# A helical minibinder against a bacterial DUF6810 domain-containing protein

Target sequence: MRKIITLFVFTILLSSCASEPEFIPIEKITEADKNYTIEDFKEIKFKQATQYDTRDLPGAISAYYGFIKNDQGKPNDYEIRFYESHISAVENGKKYAENISGENGCIKKQCSFFLENLKHRQKISEPSNVAGGAGNGIPIPKYQAYVIYGNFILLCPGYNENEALKSCTIIVKSLS

Starting binder, 63 residues: NPYAGLSAEEREELRQDFREFLREKRQEMRHLAKRYNSEDYEDGALTEDEIREFARAFLELDQ

Folding the sequences together gives this model.
Amino acid sequence: MRKIITLFVFTILLSSCASEPEFIPIEKITEADKNYTIEDFKEIKFKQATQYDTRDLPGAISAYYGFIKNDQGKPNDYEIRFYESHISAVENGKKYAENISGENGCIKKQCSFFLENLKHRQKISEPSNVAGGAGNGIPIPKYQAYVIYGNFILLCPGYNENEALKSCTIIVKSLS
Amino acid sequence: NPYAGLSAEEREELRQDFREFLREKRQEMRHLAKRYNSEDYEDGALTEDEIREFARAFLELDQ
């Protein structure tokens, strides 16, 4: 009787420890052991559509818009901004990333800090799944989160911050 | 070049992915242009140059 009870208690504890794992996003601002370039992103299948002029991005040395397939085979849009250092990315780039991203990001010409191809930082708040293209959605920031990792800022797509941080985390963890 | 050496089957899959991507992108941009084409927002419609840039990004497998 006691040996059977002890085995049940031990089995219950093991089952509790085998709960489904929680997704843990990376921190929004993280140092890295090296500097990155666009070539590191191309190694993880980033498809560059456009390179931006960075004259209106203080401290940025290059900036790119493009796509990476997610685990469902669908291309996700990303913007990548490179700086000379992590300190430069934080001091010069954080304000600009905050301006365009998240629930309170500005996607209007009047309040956006960086205007080049602004429409590609916008999306409709609902998926476009209604025939005829009519939906109830409104323009929202395409990039619902950003991360600063080493010398780059990555703007990540999603319908909310949690989804966008998950997307950022997957991309950053794919970098070597 | 990460696209060099793709098989004919891999190229066709990429073309299908591009057609789906472009269709979805065009729908989203049409909704933006229809609802929010004003002084406050950039025109959401895709230009021919933008479509060409997207095609170049997806279909430059023969170069």
């Amino acid at each position: 009787m006691r040996k059977i009870i002890t085995l049940f208690v031990f089995t219950i504890l093991l089952s509790s420890c085998a709960s489904e794992p929680e997704f843990i996003p990376i921190e929004k601002i993280t140092e890295a052991d090296k500097n990155y370039t666009i070539e590191d992103f191309k190694e993880i299948k980033f498809k560059q559509a456009t390179q931006y002029d960075t004259r209106d991005l203080p401290g940025a040395i290059s900036a790119y818009y493009g796509f990476i397939k997610n685990d469902q085979g669908k291309p996700n849009d990303y913007e990548i901004r490179f700086y000379e250092s992590h300190i430069s990315a934080v001091e010069n780039g954080k304000k600009y990333a905050e301006n365009i991203s998240g629930e309170n990001g500005c996607i209007k010409k009047q309040c956006s800090f960086f205007l080049e191809n602004l429409k590609h930082r916008q999306k409709i708040s609902e998926p476009s799944n209604v025939a005829g293209g009519a939906g109830n959605g409104i323009p929202i920031p395409k990039y619902q989160a950003y991360v600063i990792y080493g010398n780059f800022i990555l703007l990540c797509p999603g319908y909310n911050e949690n989804e966008a941080l998950k997307s950022c985390t997957i991309i950053v963890k794919s970098l070597s | 070049n990460p696209y060099a050496g793709l098989s004919a089957e891999e190229r066709e899959e990429l073309r299908q992915d591009f057609r789906e991507f472009l269709r979805e992108k065009r729908q989203e941009m049409r909704h933006l242009a229809k609802r929010y084409n004003s002084e406050d927002y950039e025109d959401g419609a895709l230009t021919e140059d933008e479509i060409r840039e997207f095609a170049r990004a997806f279909l430059e497998l023969d170069q």

The site on this DUF6810 protein combines strands and loops, with hydrophobic patches set among lysines. On the binder's helix 1, Phe21 lies against target Phe67 and Pro75, and Leu32 against target Gln122, Ile124 and Pro139. The binder's connecting loop passes target Lys108 and Lys119, and helix 2 covers target Ala49, Tyr65 and His120.

Every structure here is predicted, and every verdict on binding is computed from those models rather than measured. Each design mutates the best binder so far, called the reference.

## The connecting loop and its flanks

H31Q/Y41A/L46P/E50F vs. the starting reference: predicted stronger. Binder Phe50 rests on target Lys119 and His120, where glutamate made a salt bridge and a hydrogen bond. Ala41 gives up the tyrosine's packing on target Ile107, Lys108 and Pro139, while binder Gln31 and Pro46 make little or no contact. Elsewhere, binder Phe18 gains target Ala49. No single mutation can take the credit, and all four carry forward.

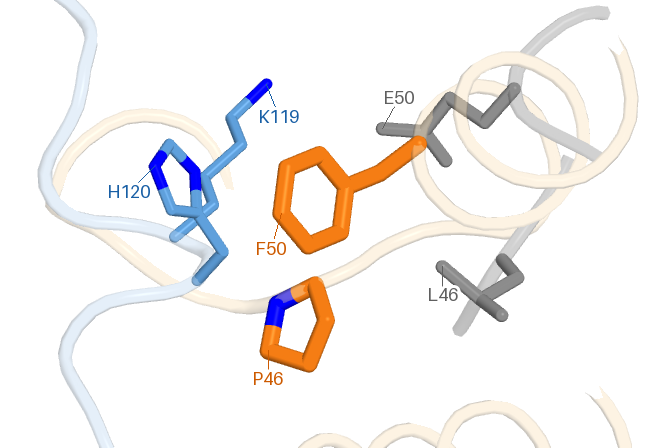
E50F and L46P near target Lys119 and His120, with old side chains gray, new ones orange and target residues blue. The close-ups each come from a single predicted structure, whose polar contacts are dashed; only those that persist from model to model count as bonds in the text.

## Helix 1 along the target's strands

For the E24F/E28G/L32V/F54S variant, the interface is predicted to bind far worse. The binder no longer has a reliable placement. In the reference, its Leu32 sits on the target's Ile124 patch and its Phe54 on target Tyr65 and His120. Shrinking both plausibly removes buried surface, and glycine may loosen the helix.

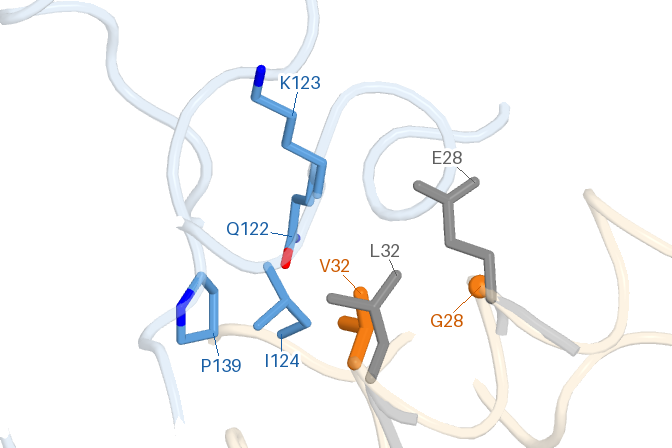
L32V and E28G beside target Gln122, Lys123, Ile124 and Pro139.

The computed interface for D17V/R35K is likely far worse than the reference's. No convincing pose emerges. Valine cannot keep binder Asp17's salt bridges to target Lys47 and Lys69. Lysine preserves the charge of binder Arg35 but may be a poor substitute where arginine lies on target Ile124 and Pro139 and hydrogen-bonds to the Gly137 backbone.

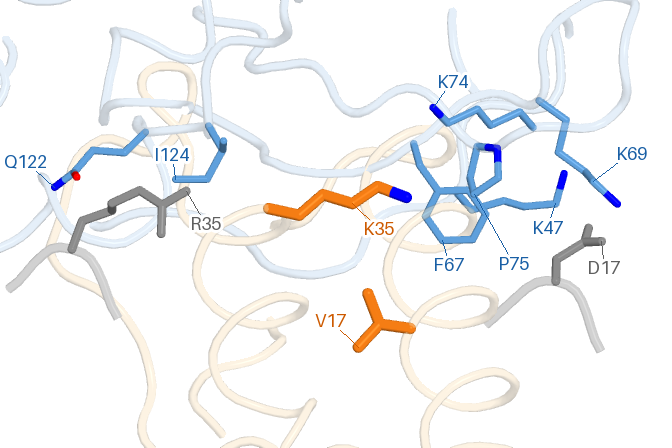
R35K and D17V with target Lys47, Phe67, Lys69 and Ile124.

Q31E/L32F vs. the reference: predicted much weaker. The docking becomes uncertain. Binder Gln31 only grazes target Ile124, whereas Leu32 is well seated there, so I suspect the bulkier ring, though the added charge could also matter.

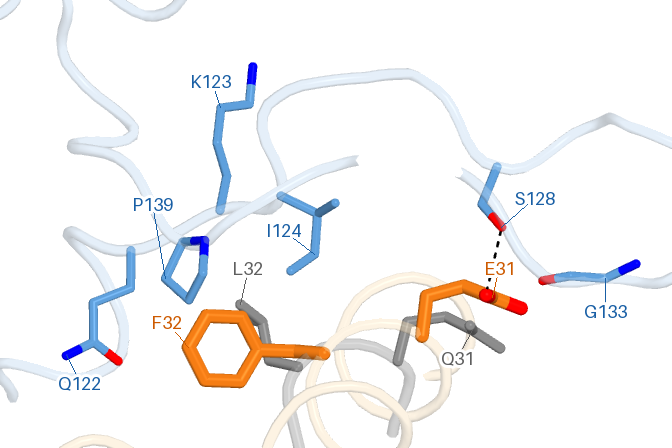
L32F and Q31E by target Gln122, Lys123, Ile124 and Pro139.

The D17Y/E20S/F21E/E28D variant is expected to bind far worse. There is no dependable pose to inspect, but binder Phe21 normally covers target Tyr65, Phe67, Pro75 and Asp77. Glutamate would put a charge on that largely hydrophobic surface, beside another acid, while tyrosine cannot supply binder Asp17's salt bridges.

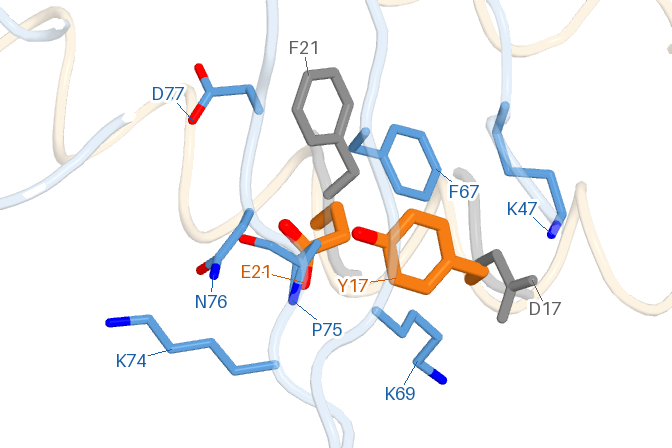
D17Y and F21E facing target Lys47, Phe67, Lys69, Pro75 and Asp77.

For P2Y/D17I/R35W/F54N, the modelled interface is likely far poorer than the reference's. The complex is left undefined. Binder Pro2 is peripheral, but the acid at 17, the arginine at 35 and the ring at 54 each engage a different part of the site, and any of those losses could hurt.

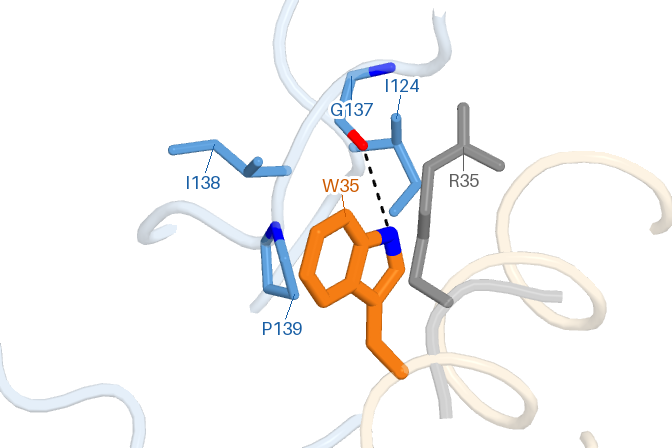
R35W beside target Ile124, Gly137, Ile138 and Pro139.

D17H/E24I vs. the reference: predicted far weaker. Again the binder cannot be placed with confidence. It loses Asp17, which pairs with target Lys47 and Lys69, and Glu24, which leans on target Pro75. Removing negative charge probably suits this lysine-rich edge badly.

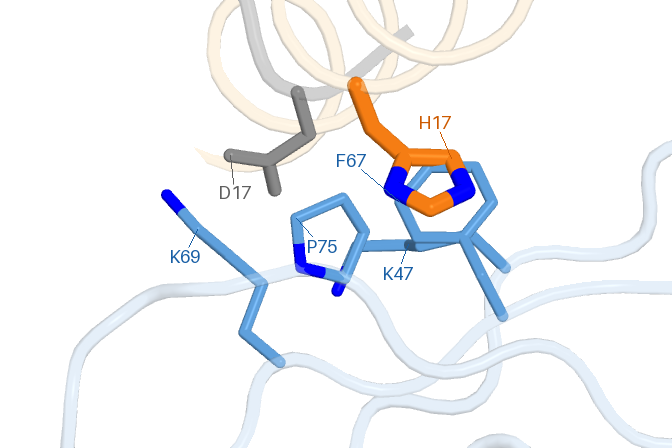
D17H among target Lys47, Phe67, Lys69 and Pro75.

## The target's Lys108 rim and Ile124 patch

With L32F/D43Y, the interface is predicted to bind far worse. Binder Phe32 keeps most of leucine's partners. Tyr43 settles onto target Ile107, Lys108 and Pro139, but sacrifices aspartate's salt bridge to Lys108 and hydrogen bond to the Lys109 backbone. The new packing may not repay those polar losses, although the ring at binder position 32 could equally be responsible.

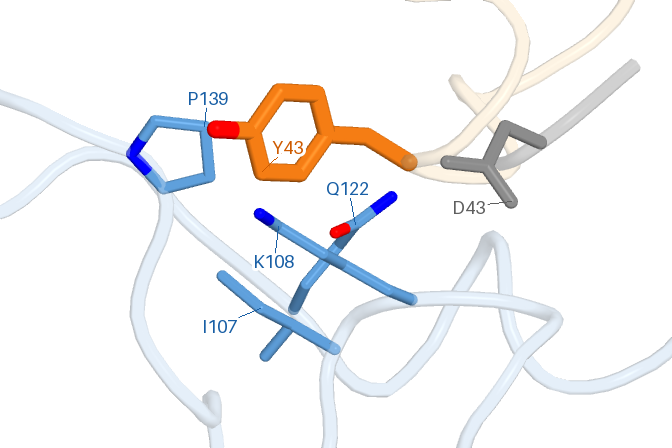
D43Y with target Ile107, Lys108, Gln122 and Pro139.

The computed interface for D17Q/D43W likely falls far below the reference's. No trustworthy pose remains. Both binder aspartates pair with target lysines, Asp17 with Lys47 and Lys69, Asp43 with Lys108. Neither replacement is charged, which suggests lost electrostatic attraction.

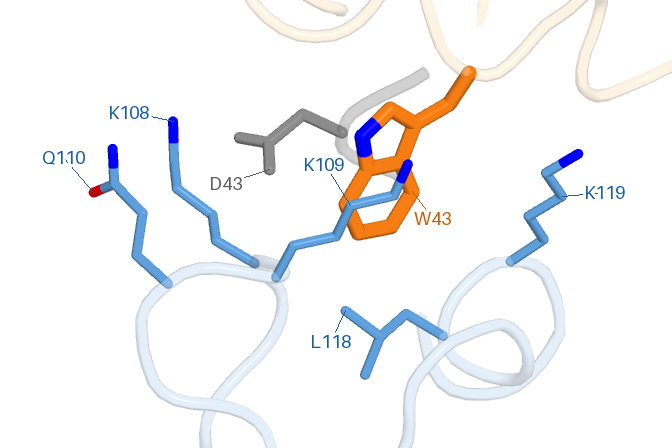
D43W near target Lys108, Lys109, Gln110 and Lys119.

Q31V vs. the reference: predicted weaker. Valine makes fuller contact with target Ile124, yet binder Gly44 loses its backbone hydrogen bond to target Gln122, and binder Phe50 and Phe54 lose packing on target Lys119 and His120, respectively. A β-branched residue, less comfortable in a helix, may shift how the whole binder sits.

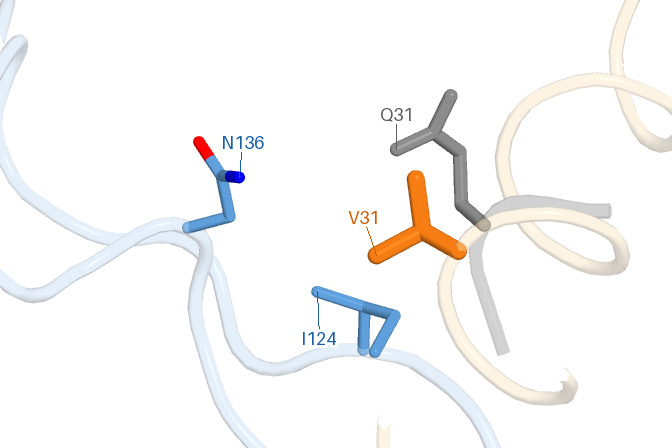
Q31V next to target Ile124 and Asn136.

The K25Y/L32Y variant is expected to bind much worse. Its position on the target is unresolved. Binder Lys25's salt bridge to target Asp77 cannot survive the change, and a large polar ring may fit the target's Ile124 patch less well than leucine.

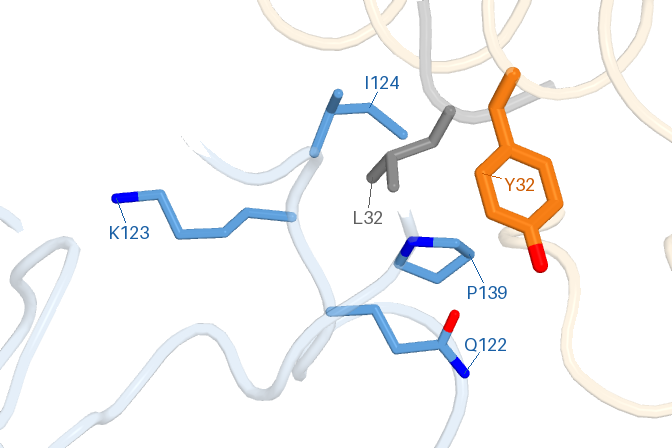
L32Y against target Gln122, Lys123, Ile124 and Pro139.

## Helix 2 and the loop leading into it

For A57I, the modelled interface is likely better than the reference's. Binder residue 57 still meets target Ala49, now with more hydrophobic surface to offer, which may explain the gain. Nearby contacts also rearrange: binder Phe21 reaches target Ala49, and binder Phe18 trades it for target Gln48. Ile57 is kept.

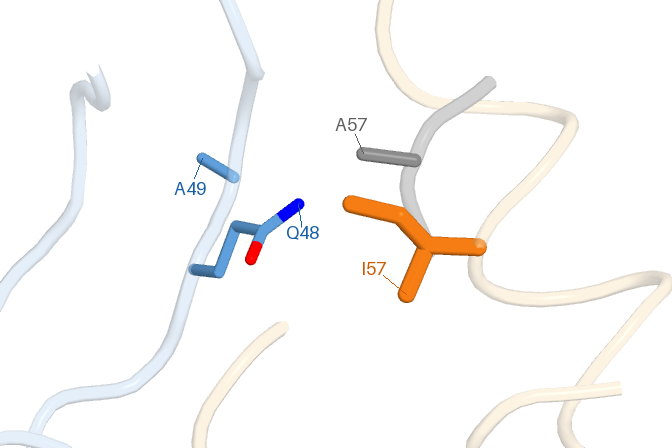
A57I beside target Gln48 and Ala49.

G44N/F50D vs. the reference: predicted stronger. Where glycine only skimmed the surface, binder Asn44 lies against target Lys108 and hydrogen-bonds through its backbone to target Gln122. Binder Phe50, by now hardly engaged, gives way to an aspartate that forms a salt bridge with target Lys119. Either change could help on this basic, polar surface, and both join the reference.

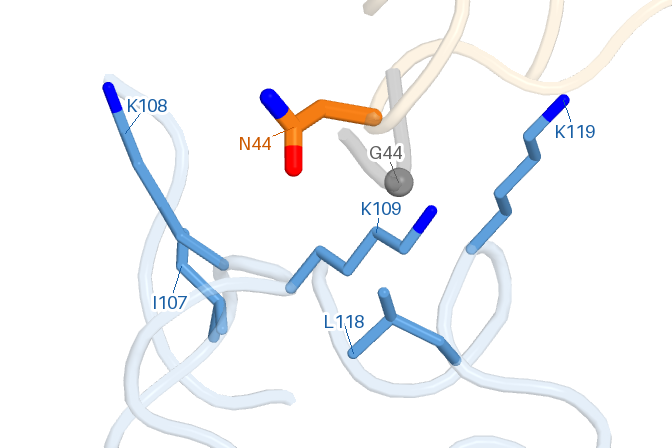
G44N among target Ile107, Lys108, Lys109, Leu118 and Lys119.

## Around target His120 and Gln122

For the E24Q/Q31I/L32Y/N44E variant, binding is predicted to be worse. Binder Gln24 and Tyr32 gain hydrogen bonds to the target backbone at Pro75 and Gln122, and binder Ile31 contacts target Ile124. However, Tyr32 lacks leucine's contact with target Pro139, Glu44 lacks asparagine's with target Lys108, and salt bridges to target Lys74 and Lys142 disappear. The new bonds apparently do not compensate.

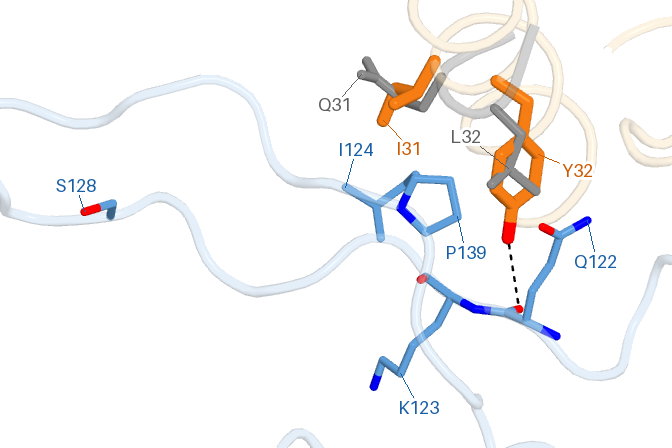
L32Y and Q31I by target Gln122, Lys123, Ile124 and Pro139.

The computed interface for F54Y is likely about equal to the reference's. Tyrosine keeps the ring's contacts with target Ala49, Tyr65 and His120, adding Thr50 and a hydrogen bond to Asn117. That bond perhaps only repays the cost of taking the hydroxyl out of water. The reference retains Phe54.

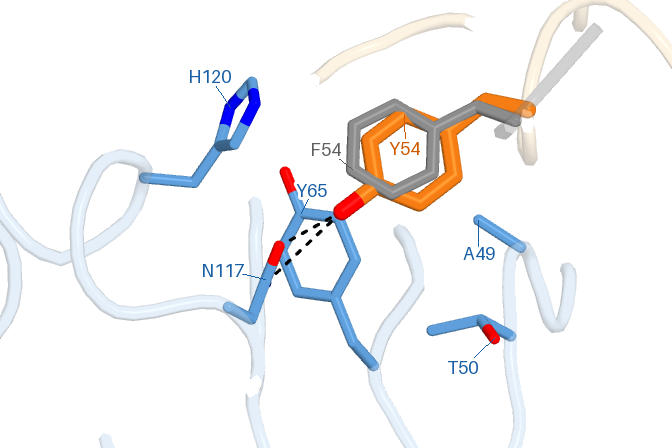
F54Y with target Ala49, Thr50, Tyr65, Asn117 and His120.

K25Y/A45N vs. the reference: predicted weaker. Binder Tyr25 leans on target His120, and binder Asn45 makes a backbone hydrogen bond to target Lys119. Removing the lysine relieves a like-charge approach to target Lys142 but breaks the salt bridge with target Asp77, which may matter more. Binder Glu20 and Glu28 lose salt bridges too.

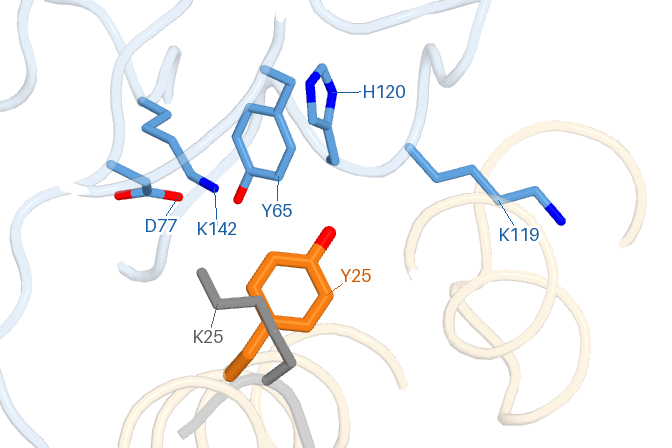
K25Y near target Tyr65, Asp77, His120 and Lys142.

## The binder's N-terminus and helical faces

The P2Q/T47S variant is predicted to bind better. Binder Gln2 only brushes target Lys42 and Gln48, where proline rested on Gln48, and binder residue 47 has no lasting contact before or after. Elsewhere, binder Phe18 gains target Lys47 and Gln48 while some salt bridges vanish. The contacts do not really explain the gain. Both mutations carry forward.

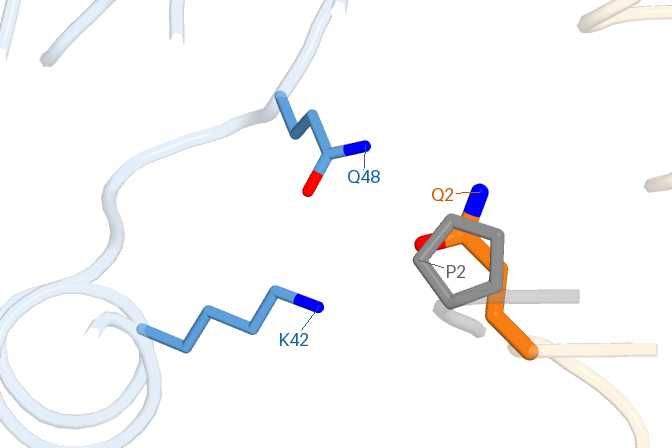
P2Q beside target Lys42 and Gln48.

For L32W, the modelled interface is likely worse than the reference's. Tryptophan touches the same target residues as leucine, but binder Glu28 and Gln31 lose their packing on target Lys123 and Ile124. Although polar contacts appear elsewhere, the indole seems to hold its neighbors off the surface.

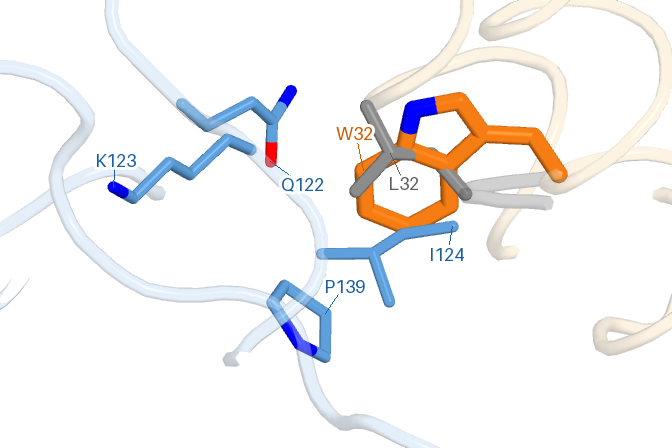
L32W against target Gln122, Lys123, Ile124 and Pro139.

K25F/D40Y/D50T/F54Q vs. the reference: predicted far weaker. No clear binding mode is found. The mutations remove the charges that pair binder Lys25 with target Asp77 and binder Asp40 with target Lys108, along with the acid beside target Lys119 and the ring over target Tyr65. Their effects cannot be separated.

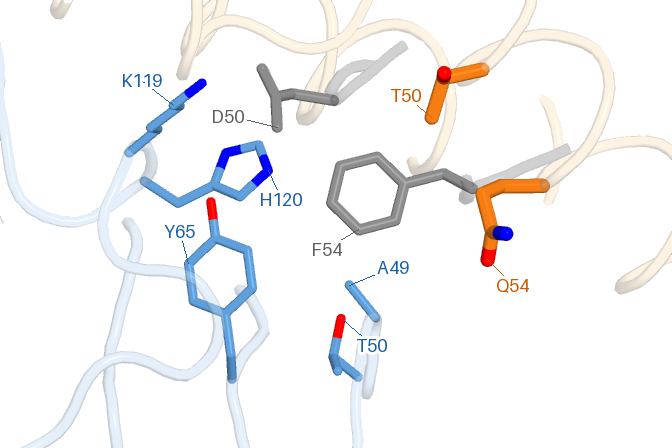
F54Q and D50T with target Ala49, Tyr65, Lys119 and His120.

## The interface as a whole

The best design is the one produced by P2Q/T47S. It differs from the start by P2Q/H31Q/Y41A/G44N/L46P/T47S/E50D/A57I, has a confidently modelled interface and is predicted to bind far better.

Final sequence: NQYAGLSAEEREELRQDFREFLREKRQEMRQLAKRYNSEDAEDNAPSEDDIREFARIFLELDQ

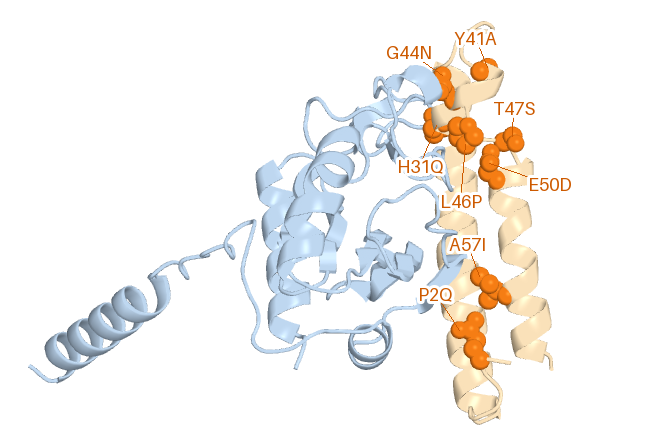
The final complex, with the target pale blue, the binder pale orange and side chains that differ from the start as orange spheres.

The predictions favor hydrophobic side chains of suitable size over the target's strands. Binder Phe18 and Phe21 cover the area around target Phe67, and binder Leu32 fits between target Gln122, Ile124 and Pro139. On helix 2, phenylalanine and tyrosine serve about equally at 54, and isoleucine at 57, over target Ala49, is the only improvement traced to a single mutation.

Around this core, the models favor complementary charge: binder Asp17 for target Lys47 and Lys69, binder Glu24 for target Lys74, binder Asp40 and Asp43 for target Lys108 and Lys109, and binder Lys25 for target Asp77. Binder Arg35 and Asn44 add hydrogen bonds to the target backbone. Binder position 50 appears more tolerant, since both phenylalanine and aspartate occur in improved designs.

Single mutations argue against tryptophan at binder position 32 and valine at 31. Combined mutations argue, less directly, against other replacements of Leu32, against removing Asp17, Phe21, Lys25, Arg35 or Asp43, and against nonaromatic polar residues at 54. Above all, the predictions discourage trading the binder's salt bridges for extra hydrophobic bulk.